# A helical minibinder for a bacterial cyclase

The site on this cyclase from Pseudomonadota is mostly hydrocarbon: a helix rich in isoleucine, leucine and valine lies beside a stretch of strand and loop bearing a phenylalanine. Such a surface offers plenty to bury but few directional interactions, so a binder has to cover it while also settling into one orientation.

Target sequence: MPVIEHTIFIRAAPEAVFDLISRVENFSQYSPAIREVRTIGRDTYRWVVSVAGFALDWDSVVTEKMRPARFAWRSVRGVENGGLFRLAPANGGTEVRFTMEYRLANPILERIVNTIAAPLMQRVATELLDAVRERLERARRHAN

Starting binder, 64 residues in three helices: MKEVFILVIILPSNEDSKEKERIAEKLVKEIKELIKEGDKEEIKKLLKVVIKLVKEQEEEREKN

Structure prediction before any mutation:
């Protein structure tokens, strides 16, 4: 199962980070690869992402919501995939660990796909976490 | 041509799985070279086939 992990530090309280990242419908604002995340039911979302101009979609449910430490989801329709945020307090802010994973039914196709998908997923994770950090650190400067 | 090799690899195996693995490794190496060269048009053509195959496999999985 292909796995990508990205870790950054954000100068904001874990609760503020959690409250922002748990609003997954806003992820399309953080990475251009994420076209849409639409609420379709309780803790249930439809995702549309772009890969080199081609759209892929799936539905997910929230599987963990432990404020402020853990937030996770898993697909229930479409490509098998999931995401996990792990938040830990650190000096002056929060260490944010973001994990994404997926699986395809054919392991040979999965290996071929991952040669292309791994760098793209790393870029998406970087864009997402950088945008979240920018929003939260800008908000702190304003409040002070 | 690369599209034909991908189709051959993902077909149900009445075939030697070691040969499929060898072909898959060759394709991975070729894809890595395309990425290094930055040939966006060739990468886009390859992605078109790969994404179509992924969607087809997911549609079959959802039926079951």
């Amino acid at each position: 199962m292909p796995v990508i992990e990205h870790t950054i530090f954000i100068r904001a309280a874990p609760e503020a980070v959690f409250d922002l990242i748990s609003r997954v419908e806003n992820f399309s604002q953080y990475s251009p690869a994420i076209r849409e995340v639409r609420t379709i039911g309780r803790d249930t979302y439809r995702w549309v992402v772009s890969v080199a101009g081609f759209a892929l979609d799936w539905d997910s449910v929230v599987t963990e919501k432990m404020r402020p430490a853990r937030f996770a989801w898993r697909s229930v329709r479409g490509v098998e995939n999931g995401g996990l945020f792990r938040l830990a307090p650190a000096n002056g802010g929060t260490e944010v660990r973001f994990t994404m994973e997926y699986r395809l039914a054919n392991p040979i196709l999965e290996r071929i796909v991952n040669t292309i998908a791994a760098p793209l997923m790393q870029r998406v994770a970087t864009e997402l976490l950088d945008a979240v950090r920018e929003r939260l650190e800008r908000a702190r400067r304003h409040a002070n | 041509m690369k599209e034909v090799f991908i189709l051959v690899i993902i077909l149900p195996s009445n075939e030697d799985s070691k040969e499929k693995e060898r072909i898959a490794e060759k394709l991975v190496k070729e894809i890595k070279e395309l990425i290094k060269e930055g040939d966006k048009e060739e990468i886009k053509k390859l992605l078109k086939v790969v994404i179509k195959l992924v969607k087809e496999q997911e549609e079959e999985r959802e039926k079951n």

All structures and binding outcomes here are computed, and none has been tested by experiment. Each trial alters the parent, meaning the best design up to that point.

## The target helix and the neighboring strands

Trial 1 changes valine 50 to leucine in the binder's third helix, and the predicted interaction benefits. Valine touches the target's Val113, while leucine reaches Ile112 as well, and the binder's Leu47 picks up the target's Ala52. The longer side chain probably fills nonpolar space along the target helix. This variant becomes the parent.

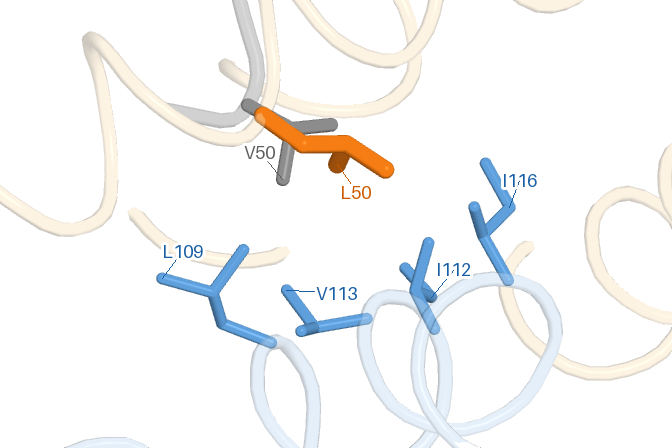
Valine 50 to leucine near the target's Leu109, Ile112, Val113 and Ile116, with the old side chain gray, the new one orange and target residues blue. Each close-up shows one of several predicted models, with close polar atoms joined by dashes; the discussion ignores those that don't recur across predictions.

Trial 2 changes isoleucine 31 to tyrosine in the second helix. The expected effect on affinity is severely detrimental. Isoleucine rests against the target's Thr115 and Ile116, whereas the variant has no dependable placement on the target. A rigid ring with a polar tip may be too large for this spot.

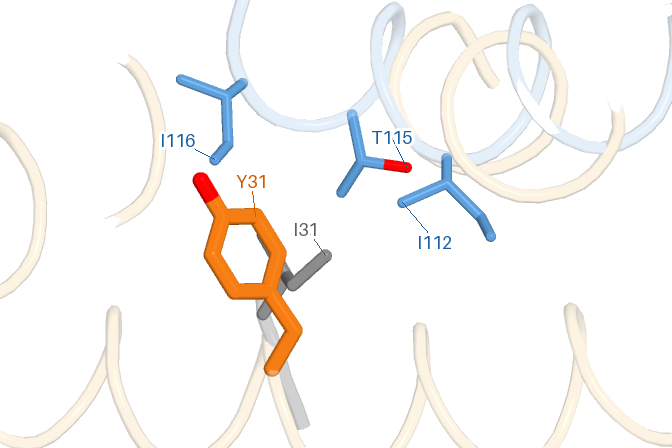
Isoleucine 31 to tyrosine, laid onto the parent's pose, with the target's Ile112, Thr115 and Ile116.

Trial 3 changes lysine 48 to glutamate in the third helix, and computationally this binder does far worse than the parent. Lysine lies against the target's Phe54, and the variant finds no settled binding mode. Glutamate offers an aromatic ring less hydrocarbon and the opposite charge, although that contact alone hardly explains so large a loss.

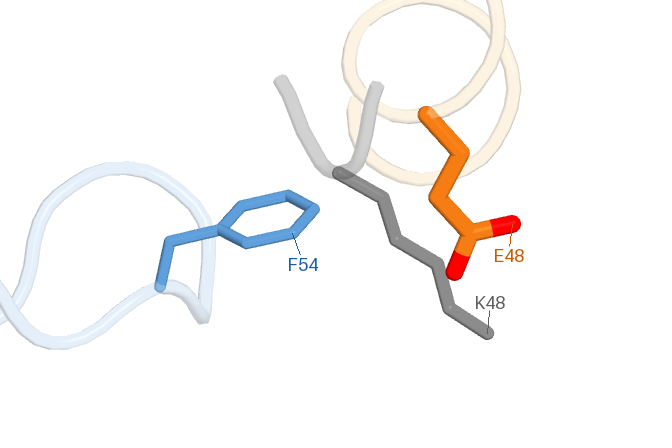
Lysine 48 to glutamate beside the target's Phe54.

Trial 4 changes glutamate 21 to isoleucine in the second helix, and the modelled interaction suffers badly. Glutamate forms a salt bridge with the target's Arg111, which isoleucine cannot do, and the variant's position becomes uncertain. The charge pair may help fix the binder's register along an otherwise greasy helix.

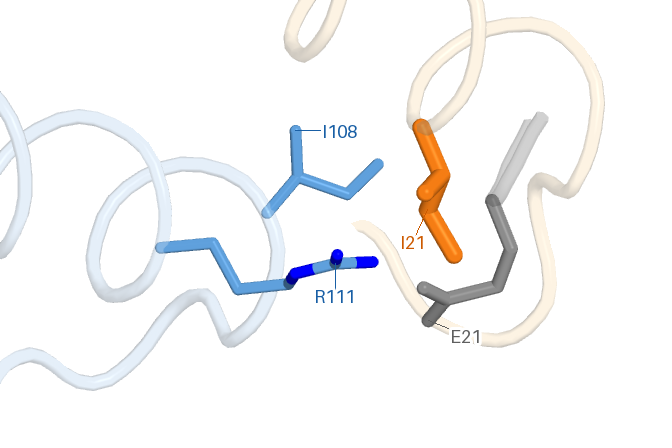
Glutamate 21 to isoleucine near the target's Ile108 and Arg111.

Trial 5 changes leucine 47 to phenylalanine in the third helix, with a beneficial effect on predicted affinity. Leucine touches the target's Val51, Ala52 and Ile116, and phenylalanine keeps these while adding Phe54. The broad ring seems well suited to spanning the space between strands and helix.

Other contacts shift too. The binder's Ile43 replaces its Leu46 against Ile116, and its Gln57 gains a hydrogen bond to the target's Asn106. Its Ile51 leaves Val51, and its Lys55 loses a hydrogen bond to the backbone of the target's Ala55. The parent now carries Phe47 and Leu50.

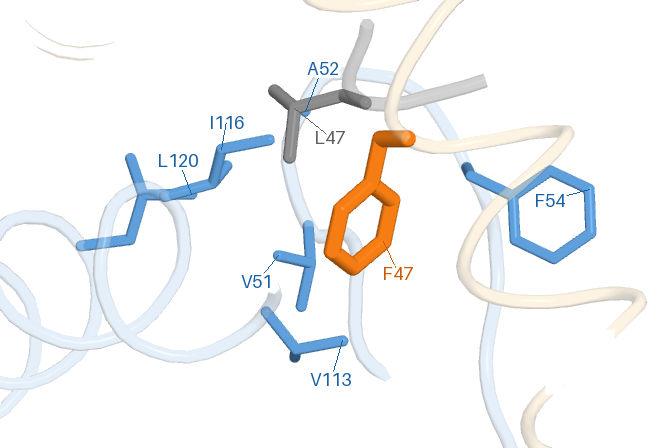
Leucine 47 to phenylalanine among the target's Val51, Ala52, Phe54, Val113, Ile116 and Leu120.

## The loop before the target helix

Trial 6 changes valine 54 to asparagine in the third helix, and the variant is computed to bind comparably to the parent. Either side chain touches the target's Leu104 and Leu109, so this position appears to tolerate a small polar residue. Gains elsewhere, including the binder's Phe47 reaching the target's Leu56, come with losses along the binder's first helix. The change is not kept.

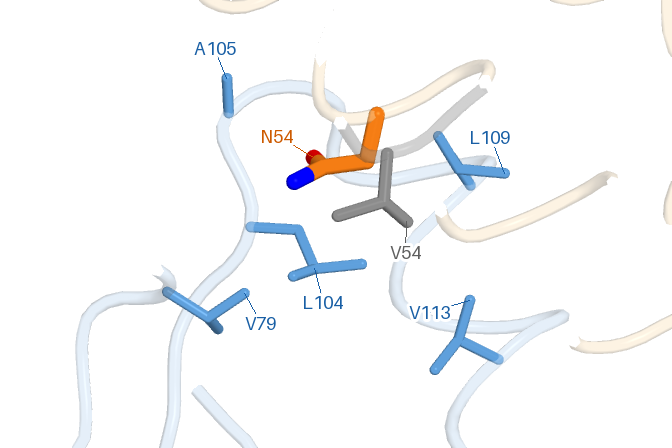
Valine 54 to asparagine with the target's Val79, Leu104, Ala105, Leu109 and Val113.

Trial 7 changes glutamine 57 to glutamate, farther along that helix, and the predicted interaction suffers greatly. Glutamine hydrogen-bonds to the target's Asn106. Glutamate instead bonds to the backbone of Ala105 and Asn106 and touches Leu104 and Leu109. Meanwhile, the binder's Ile9 loses the target's Ile108 and Ile112, and its Ile31 loses Ile116, though other contacts form. The contacts do not clearly account for the drop, and richer local hydrogen bonding evidently need not mean a better interface.

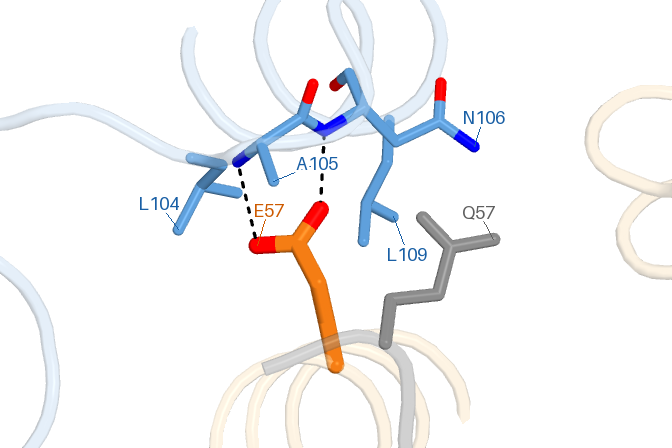
Glutamine 57 to glutamate beside the target's Leu104, Ala105, Asn106 and Leu109.

## Arg111 and the strand surface

Trial 8 changes glutamate 21 to tyrosine. The expected effect on affinity is strongly detrimental. Tyrosine trades the salt bridge to the target's Arg111 for contact with Ile108. The binder's Glu25 pairs with Arg111 instead, and its Lys20 meets Ile108, but these do not make up the loss. Together with the isoleucine result, this suggests that position 21 needs its carboxylate more than extra nonpolar surface.

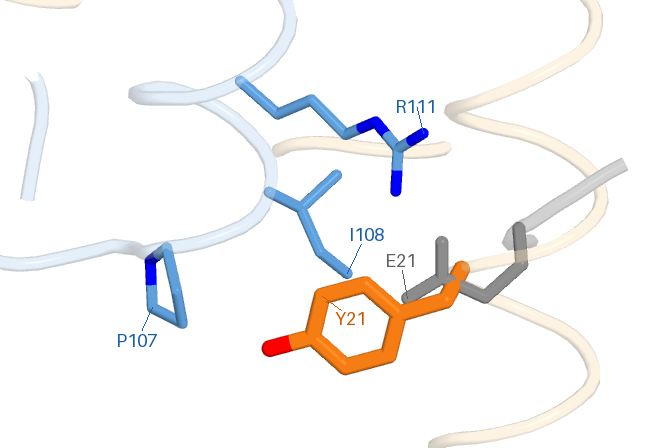
Glutamate 21 to tyrosine near the target's Pro107, Ile108 and Arg111.

Trial 9 changes isoleucine 51 to arginine in the third helix, and the modelled binder compares very unfavorably with the parent. Isoleucine sits against the target's Leu56, while the variant cannot be docked with any certainty. The likely cost is forcing a long, charged side chain into nonpolar surroundings.

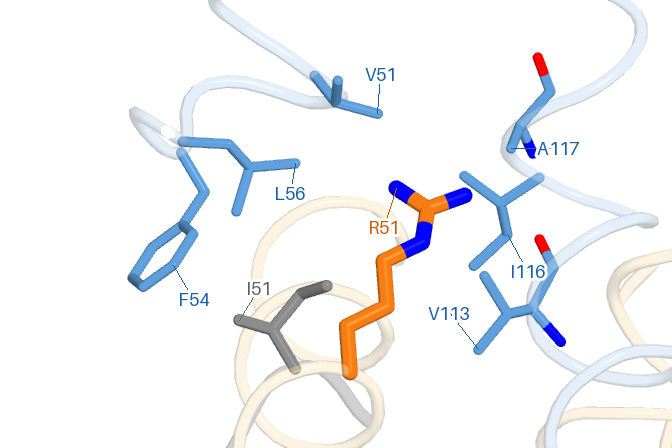
Isoleucine 51 to arginine, laid onto the parent's pose, with the target's Val51, Phe54, Leu56, Val113, Ile116 and Ala117.

## Across the second and third binder helices

Trial 10 combines glutamate 21 to asparagine, isoleucine 31 to tyrosine and phenylalanine 47 to valine, and the predicted interaction suffers heavily. No reliable complex emerges. The changes remove the charge facing the target's Arg111, put a bulky ring where isoleucine met Thr115 and Ile116, and shrink the side chain linking Phe54 to Ile116. Tyr31 was already very damaging alone, so the other changes cannot be judged here.

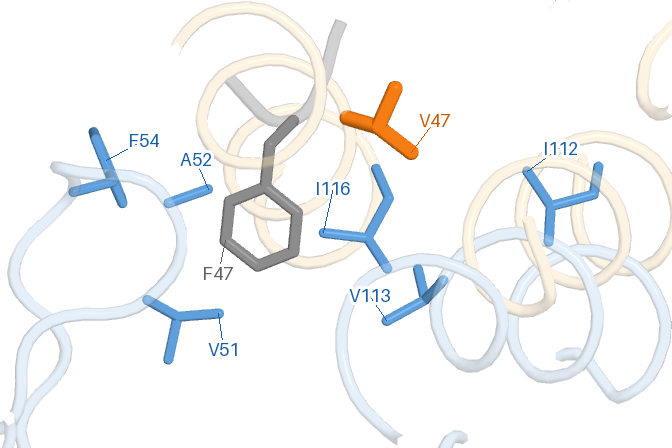
Phenylalanine 47 to valine, laid onto the parent's pose, with the target's Val51, Ala52, Phe54, Ile112, Val113 and Ile116.

Trial 11 combines valine 28 to isoleucine, valine 54 to asparagine and glutamine 57 to glutamate. The effect on computed affinity is beneficial. In the second helix, position 28 keeps the target's Ile112 and exchanges Thr115 for Arg111. Asn54 keeps Leu104, gives up Leu109 and hydrogen-bonds to the backbone of Ala105. Glu57 lies against Ala105 and Asn106 without glutamine's hydrogen bond. The binder's Leu11, Lys20 and Lys44 gain contacts as its Ile9 and Ile10 lose theirs.

On this same parent, Asn54 alone was neutral and Glu57 alone was very costly, while Ile28 has no separate test. The gain therefore belongs to the combination, perhaps because it seats the binder a little differently. All three changes enter the parent.

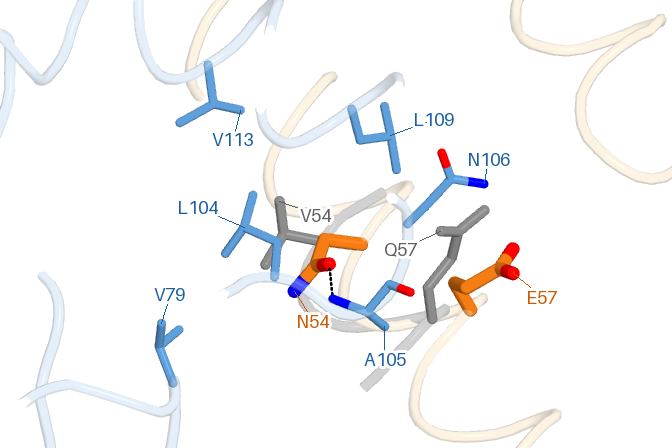
Valine 54 to asparagine and glutamine 57 to glutamate, with the target's Val79, Leu104, Ala105, Asn106, Leu109 and Val113.

## The binder's first loop and the interface rim

Trial 12 changes serine 13 to lysine in the loop after the first helix, and the variant is predicted to bind about as well as the parent. Neither residue makes lasting contact with the target, which probably explains the tolerance despite small contact shifts elsewhere. Ser13 stays.

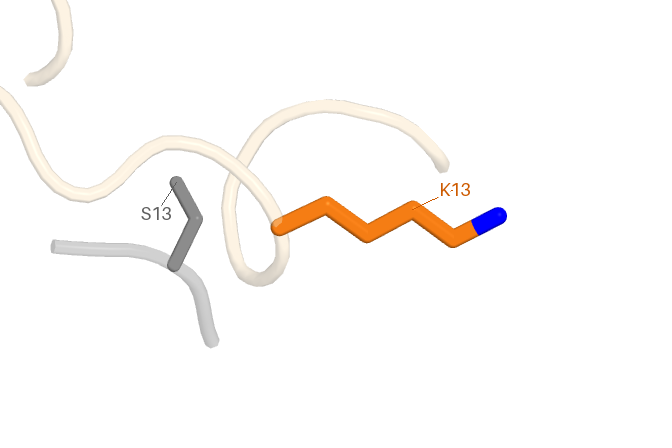
Serine 13 to lysine, with the parent laid onto the new pose and no target residue close enough to draw.

Trial 13 changes glutamate 15 to lysine in the same loop, and the modelled interaction is essentially unaffected. Both side chains remain clear of the target, so even a charge reversal seems to matter little here. The parent is unchanged.

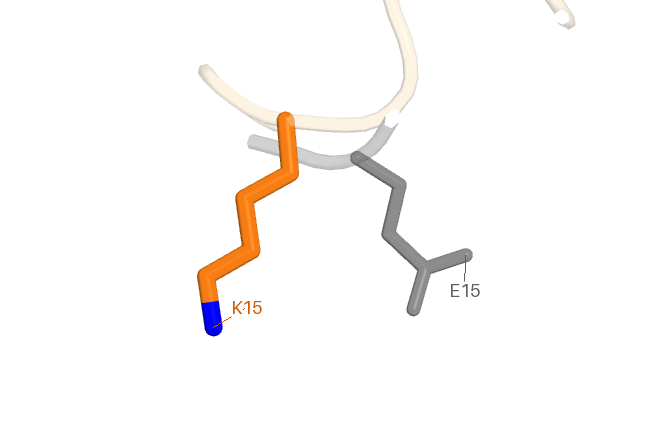
Glutamate 15 to lysine, with no target residue near enough to show.

Trial 14 changes lysine 32 to arginine in the second helix, with no appreciable effect on affinity expected. Lysine rests on the target's Thr115 and arginine only grazes it, while the binder's Glu57 gains a hydrogen bond to the target's Asn106. Either long, positive side chain appears acceptable, and lysine is retained.

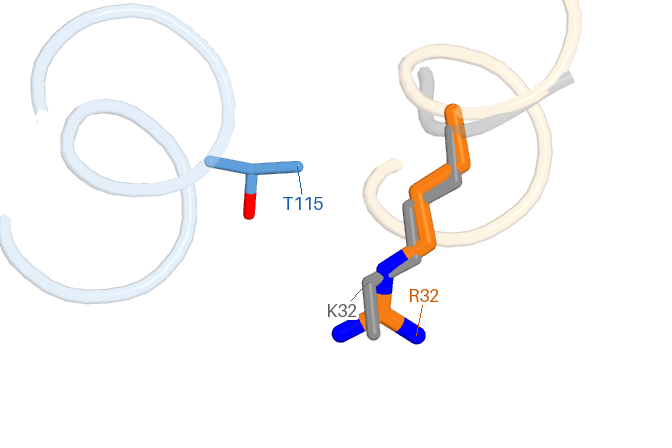
Lysine 32 to arginine beside the target's Thr115.

Trial 15 changes lysine 44 to phenylalanine in the third helix, and computationally this binder does worse than the parent. Lysine touches the target's Gly53, whereas phenylalanine touches Ala52. The binder's Asn54 and Glu58 gain contacts with the loop before the target helix, so the contacts leave the decline unexplained. The small residues facing position 44 may offer a ring little shelter from water.

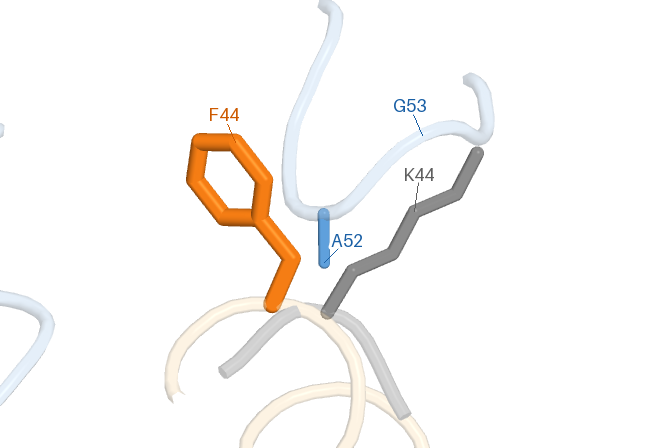
Lysine 44 to phenylalanine next to the target's Ala52 and Gly53.

## Along the target helix and its flanks

Trial 16 changes glutamate 25 to arginine in the second helix, and the predicted interaction suffers sharply. In this parent, Glu25 joins Glu21 in forming salt bridges with the target's Arg111. Arginine makes only glancing contact there, and like charges probably repel. The binder's Leu27 also loses the target's Ile112, and contacts around Leu109 rearrange.

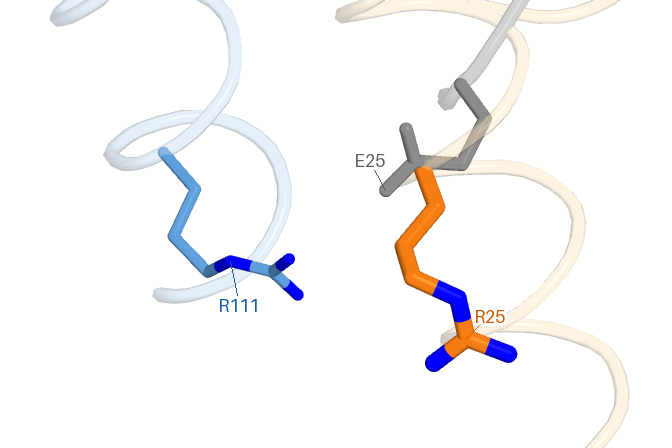
Glutamate 25 to arginine beside the target's Arg111.

Trial 17 combines phenylalanine 47 to alanine, glutamate 57 to aspartate and glutamate 58 to leucine. The expected effect on affinity is highly detrimental, and the binder's placement becomes unreliable. In the parent, Phe47 touches the target's Val51, Ala52, Phe54, Leu56 and Ile116, Glu57 meets Ala105 and Asn106, and Glu58 just brushes Ala105. Removing the ring is a plausible cause, but the trial does not isolate it.

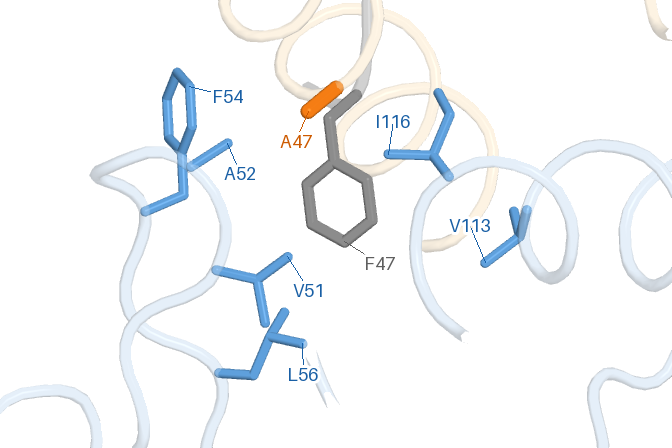
Phenylalanine 47 to alanine among the target's Val51, Ala52, Phe54, Leu56, Val113 and Ile116.

## The whole interface

The best design is the trial 11 variant, which differs from the start at Ile28, Phe47, Leu50, Asn54 and Glu57. Its interface is modelled with confidence, and it is predicted to bind far better than the starting binder.

Final binder: MKEVFILVIILPSNEDSKEKERIAEKLIKEIKELIKEGDKEEIKKLFKVLIKLNKEEEEEREKN

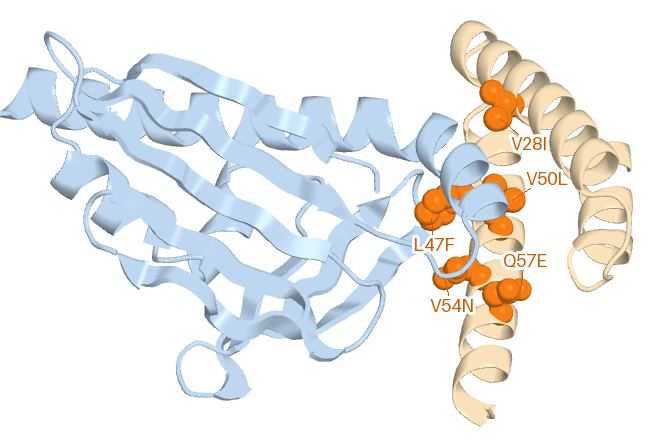
The final complex, with the target pale blue, the binder pale orange and side chains that differ from the start as orange spheres.

The predictions favor a closely fitted hydrophobic center on the binder: phenylalanine at 47 between the target's strands and Ile116, leucine at 50 against Ile112 and Val113, and isoleucines at 31 and 51. Beside it, they favor glutamates at binder positions 21 and 25 facing the target's Arg111, and lysines at 44 and 48 over Gly53 and Phe54. Asn54 and Glu57 suit the target loop from Leu104 to Asn106, but are favored only as a set with Ile28. Binder positions 13 and 15 tolerate lysine, and 32 tolerates arginine.

The predictions argue against losing either carboxylate near Arg111, putting arginine at 51 or glutamate at 48, and introducing Glu57 alone. They also discourage adding aromatic rings indiscriminately: a ring helps at 47, where it spans the target's nonpolar surfaces, but those tried at 21, 31 and 44 all weaken the modelled interaction.